User: The target is a germin-like protein from Mesangiospermae: MNLPGLNTLGISLARIDFAPNGGLNPPHTHPRGTEFLVVLEGTLAVGFVTSNNDNKLFAKILYPGDVFVFPQGLIHFQINIGHQSAAALAGLSSQNPGVITIAKAIFGAKPPISDQVLAKAFQLDKSIVDQLQAKFLMNSN

The starting minibinder is: DKEDEYLIELAKILRAQYKKKGKNDPKYRKIFIRATKLILKKVKERGFSEKVIKAYEDLLKEQQ

In silico complex, binder last:
């Protein structure tokens, strides 16, 4: 649980643990907070994507003691690329930064976003969208 | 974003959060000390300014 202390402390802090061999914090955003991250153990690949149709990826490999900032509202991610567990200290600049996990929001919305809308938006066959929605709606319950 | 100013700002955030939560919670106190030691080691290795090094040395001293 990455953000449980946000509403009680003014600025939220959490220890985040990442399983070996690809433990993932998938692409997500914090609408109301900027996040800093300090690696405590292991090796994390991290990045964020810029907005306003610029869509530039800023990515880096972080080792213990390295720090990285994920600007408010930008889509970002972290993944453990090492063979050992990784850990980080993360802090957000808000008591209530929010979180939107992109794939879960898009494909797991309840009630569902129309598969016609998503097929058009992603330039995918409707059947592929249906499969994605089935996976995320099932896992969200 | 200027790396020295970024690290000085982070030290201020860590100090404030240490006082709020880390100082009186043994679990978080340990995490804050470890984070501060790791950052200090890294900034010394990479040759950051004396101002950055002093900020993290002072923070670590307060935590211990």
């Amino acid at each position: 649980m990455n953000l449980p202390g946000l509403n009680t402390l003014g600025i939220s802090l959490a220890r985040i643990d990442f399983a070996p061999n690809g433990g993932l914090n998938p692409p997500h955003t914090h609408p109301r907070g900027t996040e800093f991250l300090v690696v405590l153990e292991g090796t994390l690949a991290v990045g964020f994507v810029t907005s306003n149709n610029d869509n530039k990826l800023f990515a880096k490999i972080l080792y213990p003691g390295d720090v990285f900032v994920f600007p408010q509202g930008l889509i970002h991610f972290q993944i453990n690329i090492g063979h050992q567990s990784a850990a980080a200290l993360a802090g957000l600049s808000s008591q209530n930064p929010g979180v939107i996990t992109i794939a879960k929001a898009i494909f797991g919305a309840k009630p569902p976003i129309s598969d016609q809308v998503l097929a058009k938006a992603f330039q995918l066959d409707k059947s592929i969208v249906d499969q994605l929605q089935a996976k995320f709606l099932m896992n969200s319950n | 974003d200027k790396e020295d100013e970024y690290l000085i700002e982070l030290a201020k955030i860590l100090r404030a959060q240490y006082k709020k939560k880390g100082k009186n919670d043994p679990k978080y106190r340990k995490i804050f000390i470890r984070a501060t030691k790791l950052i200090l080691k890294k900034v010394k290795e990479r040759g950051f300014s004396e101002k950055v090094i002093k900020a993290y040395e002072d923070l670590l001293k307060e935590q211990q």

Reply: All structures and binding outcomes here are computed predictions, not measurements.

User: What does L10→Y do in the binder's first helix?

Reply: Predicted binding is reduced. Leucine rests against the target's F36 and V67, while the tyrosine design cannot be placed reliably. A hydroxyl may be unwelcome among these nonpolar side chains. The starting design remains the template.

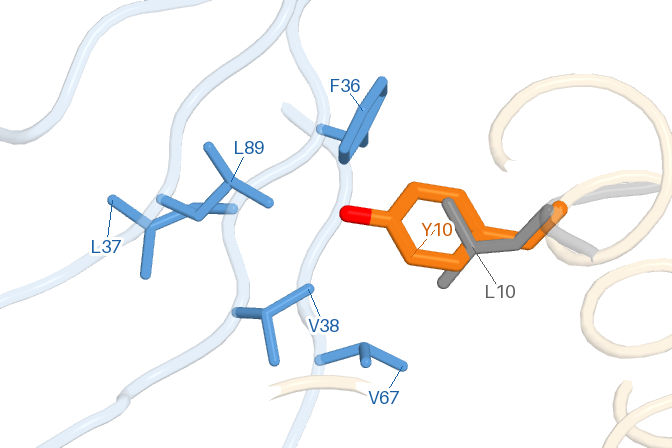
L10→Y overlaid on the template's pose near target F36, V38 and V67, with the old side chain gray, the new one orange and target residues blue. Dashes in these pictures mark polar contacts in a single prediction; only those that persist from model to model count as bonds in the text.

User: And L10→K?

Reply: The predicted effect is negative. No dependable binding arrangement emerges, plausibly because lysine brings a charge to the greasy surface of target F36 and V67.

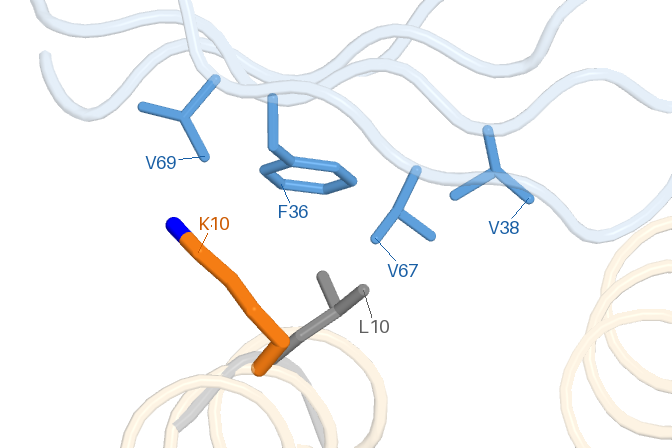
L10→K overlaid on the template's pose beside target F36, V38, V67 and V69.

User: What about L7→F, a turn earlier?

Reply: This design is inferior by the score. Binder L7 has no consistent target partner, and the phenylalanine design's placement is uncertain, so the contacts do not explain the loss.

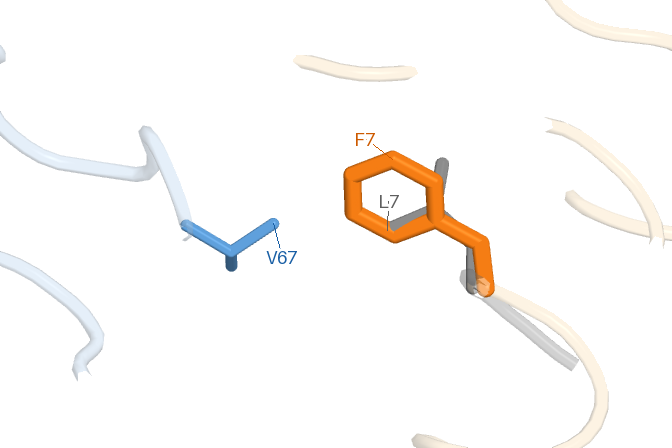
L7→F overlaid on the template's pose near target V67.

User: How does L10→F fare?

Reply: The modelled interface improves greatly, and this becomes the template. Phenylalanine keeps leucine's contacts with target F36 and V67 and also reaches L37 and V38. The larger nonpolar ring probably fills the space over these strands better.

Nearby, binder L7, E9 and I13 gain contacts with target V67, F36 and G91, respectively. Binder Y6 loses target V67, and binder L14 loses target F36.

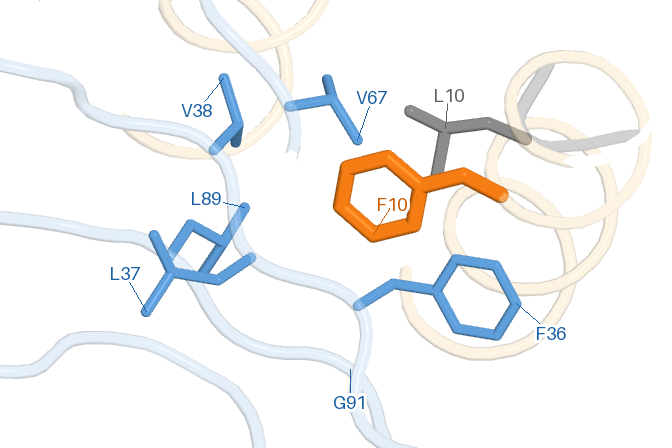
L10→F among target F36, L37, V38 and V67.

User: What happens with F10→R?

Reply: Predicted binding is far weaker. The binder sits differently, with arginine away from the ring's hydrophobic patch. It touches target Y63 and P64, hydrogen-bonds to the P64 backbone and forms a salt bridge with D66. Burying a charge in the original patch is probably too costly, so phenylalanine stays.

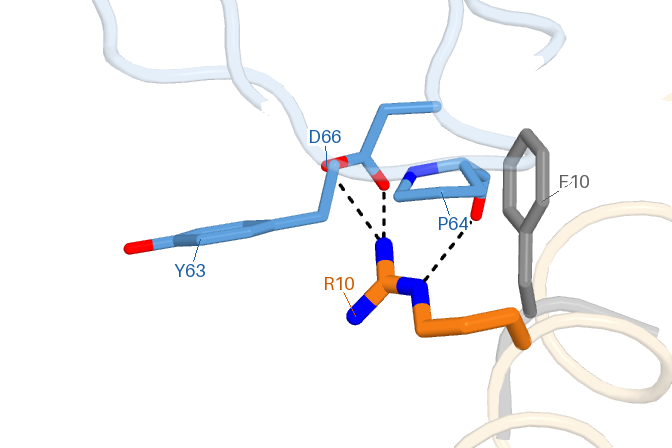
F10→R near target Y63, P64 and D66, with the template overlaid on the new pose.

User: What does I31→D do in the second helix?

Reply: The predicted effect is positive. Isoleucine lies against target R15 and L89. Aspartate touches target R15 and L40 and makes a salt bridge with that arginine, suggesting that an opposite charge suits this spot better than nonpolar contact alone. The mutation joins the template.

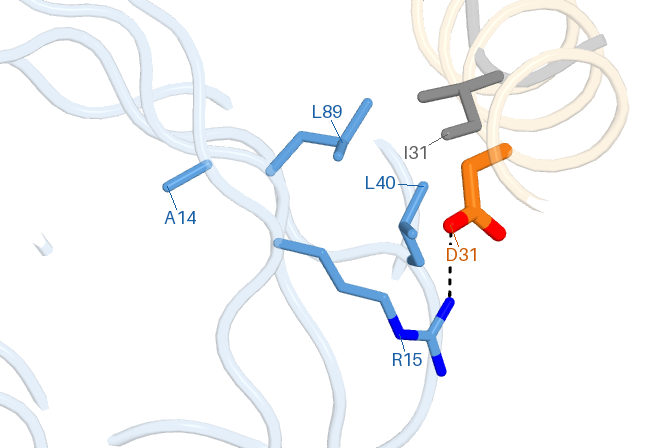
I31→D beside target R15, L40 and L89.

User: And Y28→M together with F32→L?

Reply: Predicted binding is stronger, and both second-helix mutations are carried forward. Binder Y28 has no stable contact, whereas methionine reaches target L13. Leucine at 32 keeps phenylalanine's contact with that same residue. Binder Q17 also gains target I11, while binder D31 loses its packing against target R15 but keeps the salt bridge. Two aliphatic side chains may fit around target L13 better than two rings, though neither mutation can be credited alone.

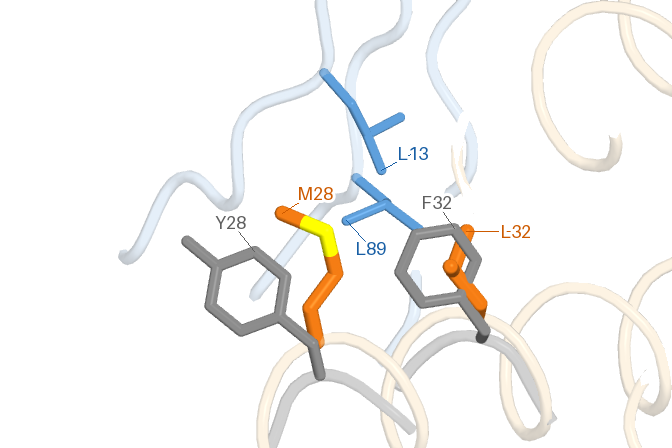
Y28→M and F32→L near target L13 and L89.

User: What about R46→L, further along that helix?

Reply: Predicted binding is essentially unchanged. Arginine's salt bridge with target D66 disappears, leucine finds no lasting partner, and binder D31 loses touch with target L89. The bridge seems dispensable, perhaps because binder K42 also pairs with D66. The template keeps R46.

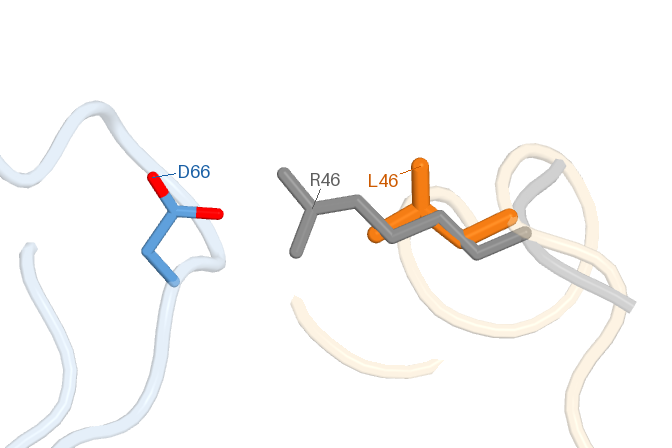
R46→L beside target D66.

User: How does L38→R compare, on the same helix?

Reply: The modelled interface deteriorates. Leucine nestles against target L40 and P64. Arginine still touches P64 but trades the L40 packing for a hydrogen bond to its backbone, while binder R34 loses its own bond to that backbone. The exchange appears to sacrifice hydrophobic contact for no net polar gain, so L38 stays.

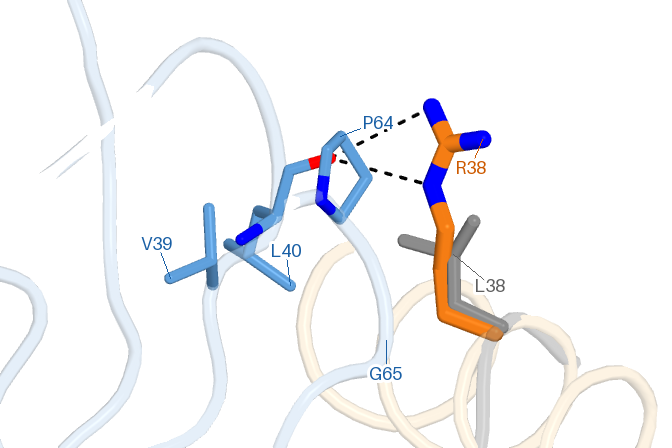
L38→R near target V39, L40, P64 and G65.

User: Back on the first helix, what does I13→F do?

Reply: Predicted binding is weaker. Isoleucine contacts target I11 and F36, whereas phenylalanine lies against target S12, L13 and G91. Binder Y6 also loses target F36. The ring may be too bulky for isoleucine's niche, and it is not kept.

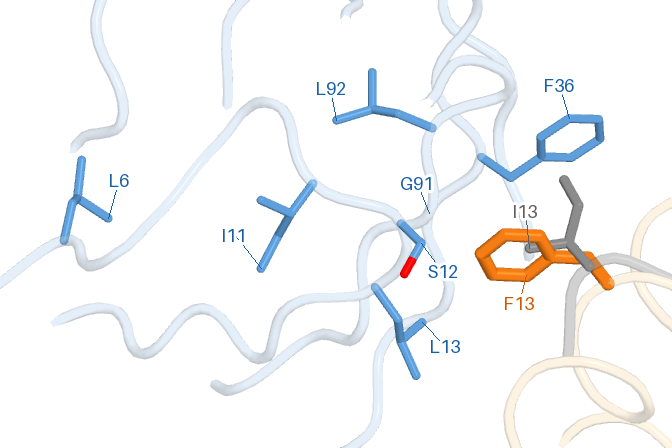
I13→F among target I11, S12, L13, F36 and G91.

User: And E9→A, a turn earlier?

Reply: The predicted effect is neutral, leaving the template as it is. Alanine touches target F36 just as glutamate does, although binder D31 loses target L89. The charge at position 9 apparently contributes little.

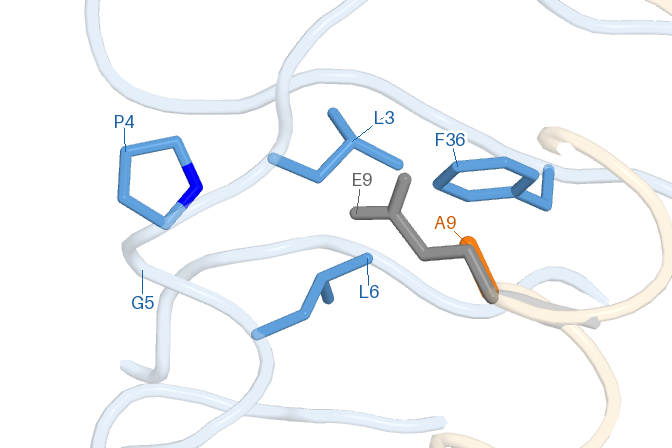
E9→A near target L3, L6 and F36.

User: What about E9→I?

Reply: This design is about level with the template by the score. Isoleucine retains target F36 and adds target L3 and L6, but these extra nonpolar contacts bring no evident benefit. Glutamate stays.

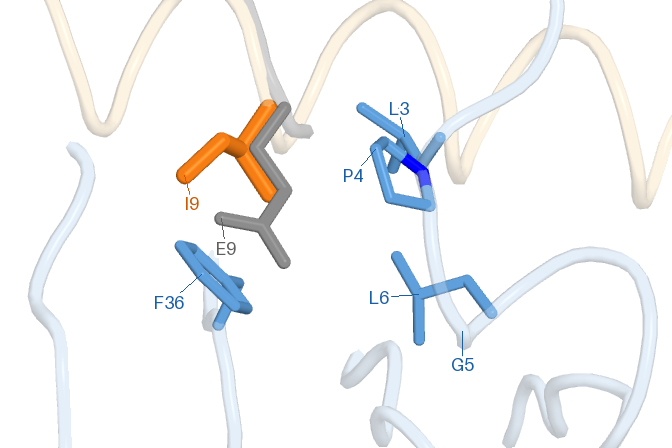
E9→I beside target L3, L6 and F36.

User: What follows from I13→D?

Reply: The modelled interface deteriorates sharply. Aspartate keeps isoleucine's contact with target I11 but loses F36, while binder Y6 gains target V67. A short, charged side chain probably covers this hydrophobic spot poorly and pays a price for shedding water. The template retains I13.

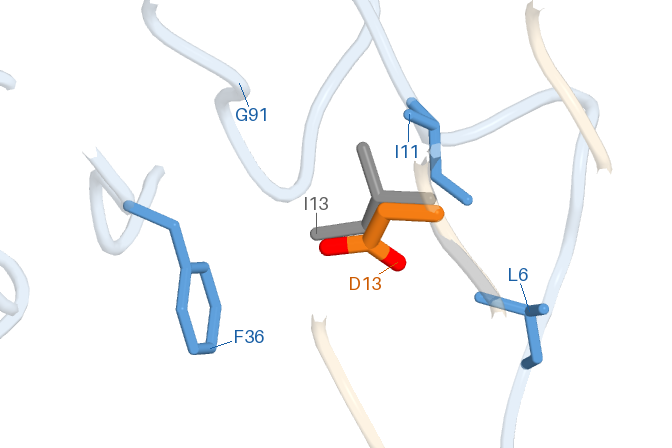
I13→D near target I11, F36 and G91.

User: How does K12→F fare next door?

Reply: Predicted binding stays about the same, and the mutation is not adopted. Lysine has no persistent target contact, while phenylalanine reaches target L6, which may be too peripheral to matter.

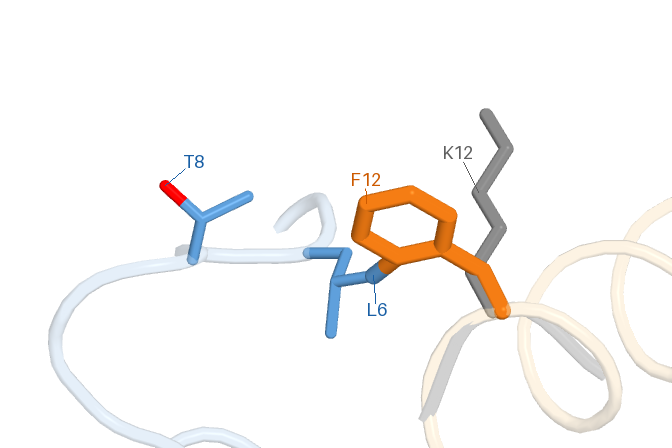
K12→F near target L6 and T8.

User: And K12→Y?

Reply: The modelled interface neither improves nor deteriorates appreciably. Tyrosine meets target N2 where lysine has no regular partner. As at position 9, reaching the target's N-terminal stretch seems to add little, so K12 remains.

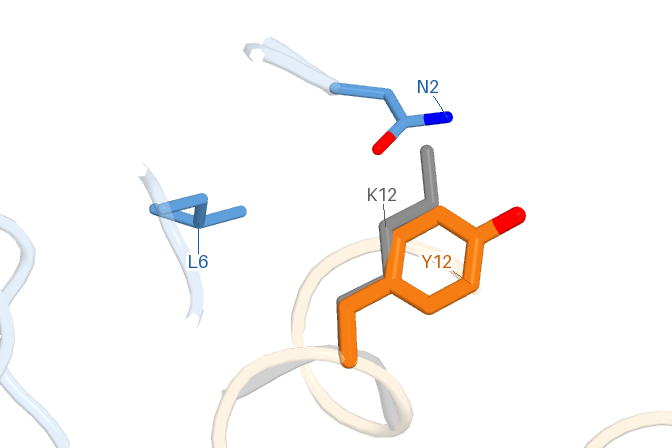
K12→Y beside target N2 and L6.

User: What about E9→V?

Reply: Predicted binding is effectively unchanged. Valine keeps glutamate's contact with target F36 and adds target L3. With alanine and isoleucine also neutral, position 9 looks tolerant, and the template keeps E9.

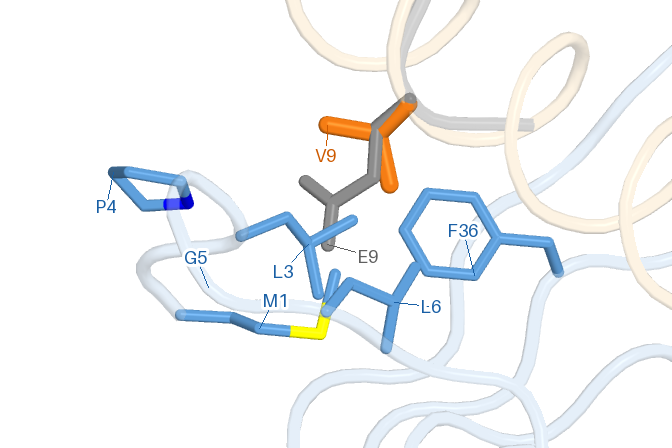
E9→V near target L3, L6 and F36.

User: What does F10→Y do in the current template?

Reply: Predicted binding is reduced. Tyrosine preserves the ring's contacts with target F36, V38 and V67 and adds a hydrogen bond to the backbone of target L89, while binder D31 loses its L89 contact. The bond may not repay the cost of burying a hydroxyl, which would also fit the result for L10→Y. Phenylalanine stays.

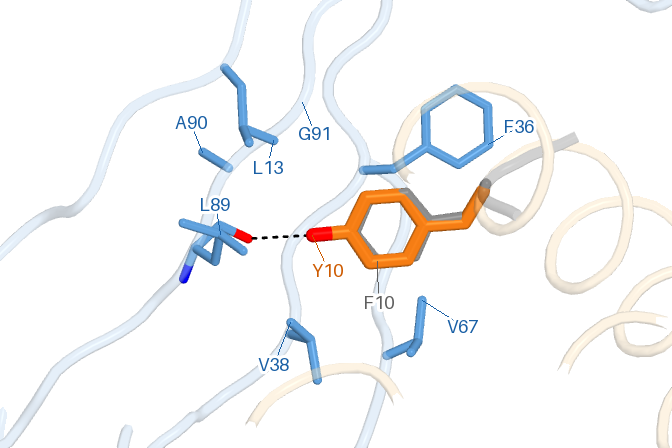
F10→Y among target F36, V38, V67 and L89.

User: Which design is best overall?

Reply: The template carrying L10→F, Y28→M, I31→D and F32→L is far superior to the start by the score, and its interface is predicted with confidence: DKEDEYLIEFAKILRAQYKKKGKNDPKMRKDLIRATKLILKKVKERGFSEKVIKAYEDLLKEQQ

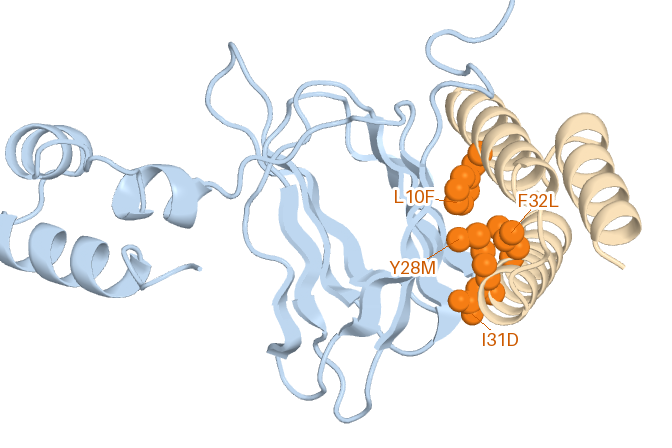
The whole final complex, with the target pale blue, the binder pale orange and side chains that differ from the start as orange spheres.

User: What does this target want from a binder?

Reply: The predictions favor nonpolar side chains fitted to its strands: phenylalanine at binder position 10 against target F36, V38 and V67, isoleucine at 13 against target I11 and F36, and leucine at 38 against target L40 and P64. Binder M28 and L32 are favored as a pair around target L13, as is aspartate at 31 opposite target R15.

Binder positions 9, 12 and 46 tolerate the mutations tried. The predictions disfavor a positive charge or hydroxyl at 10, aspartate or phenylalanine at 13, arginine at 38 and phenylalanine at 7.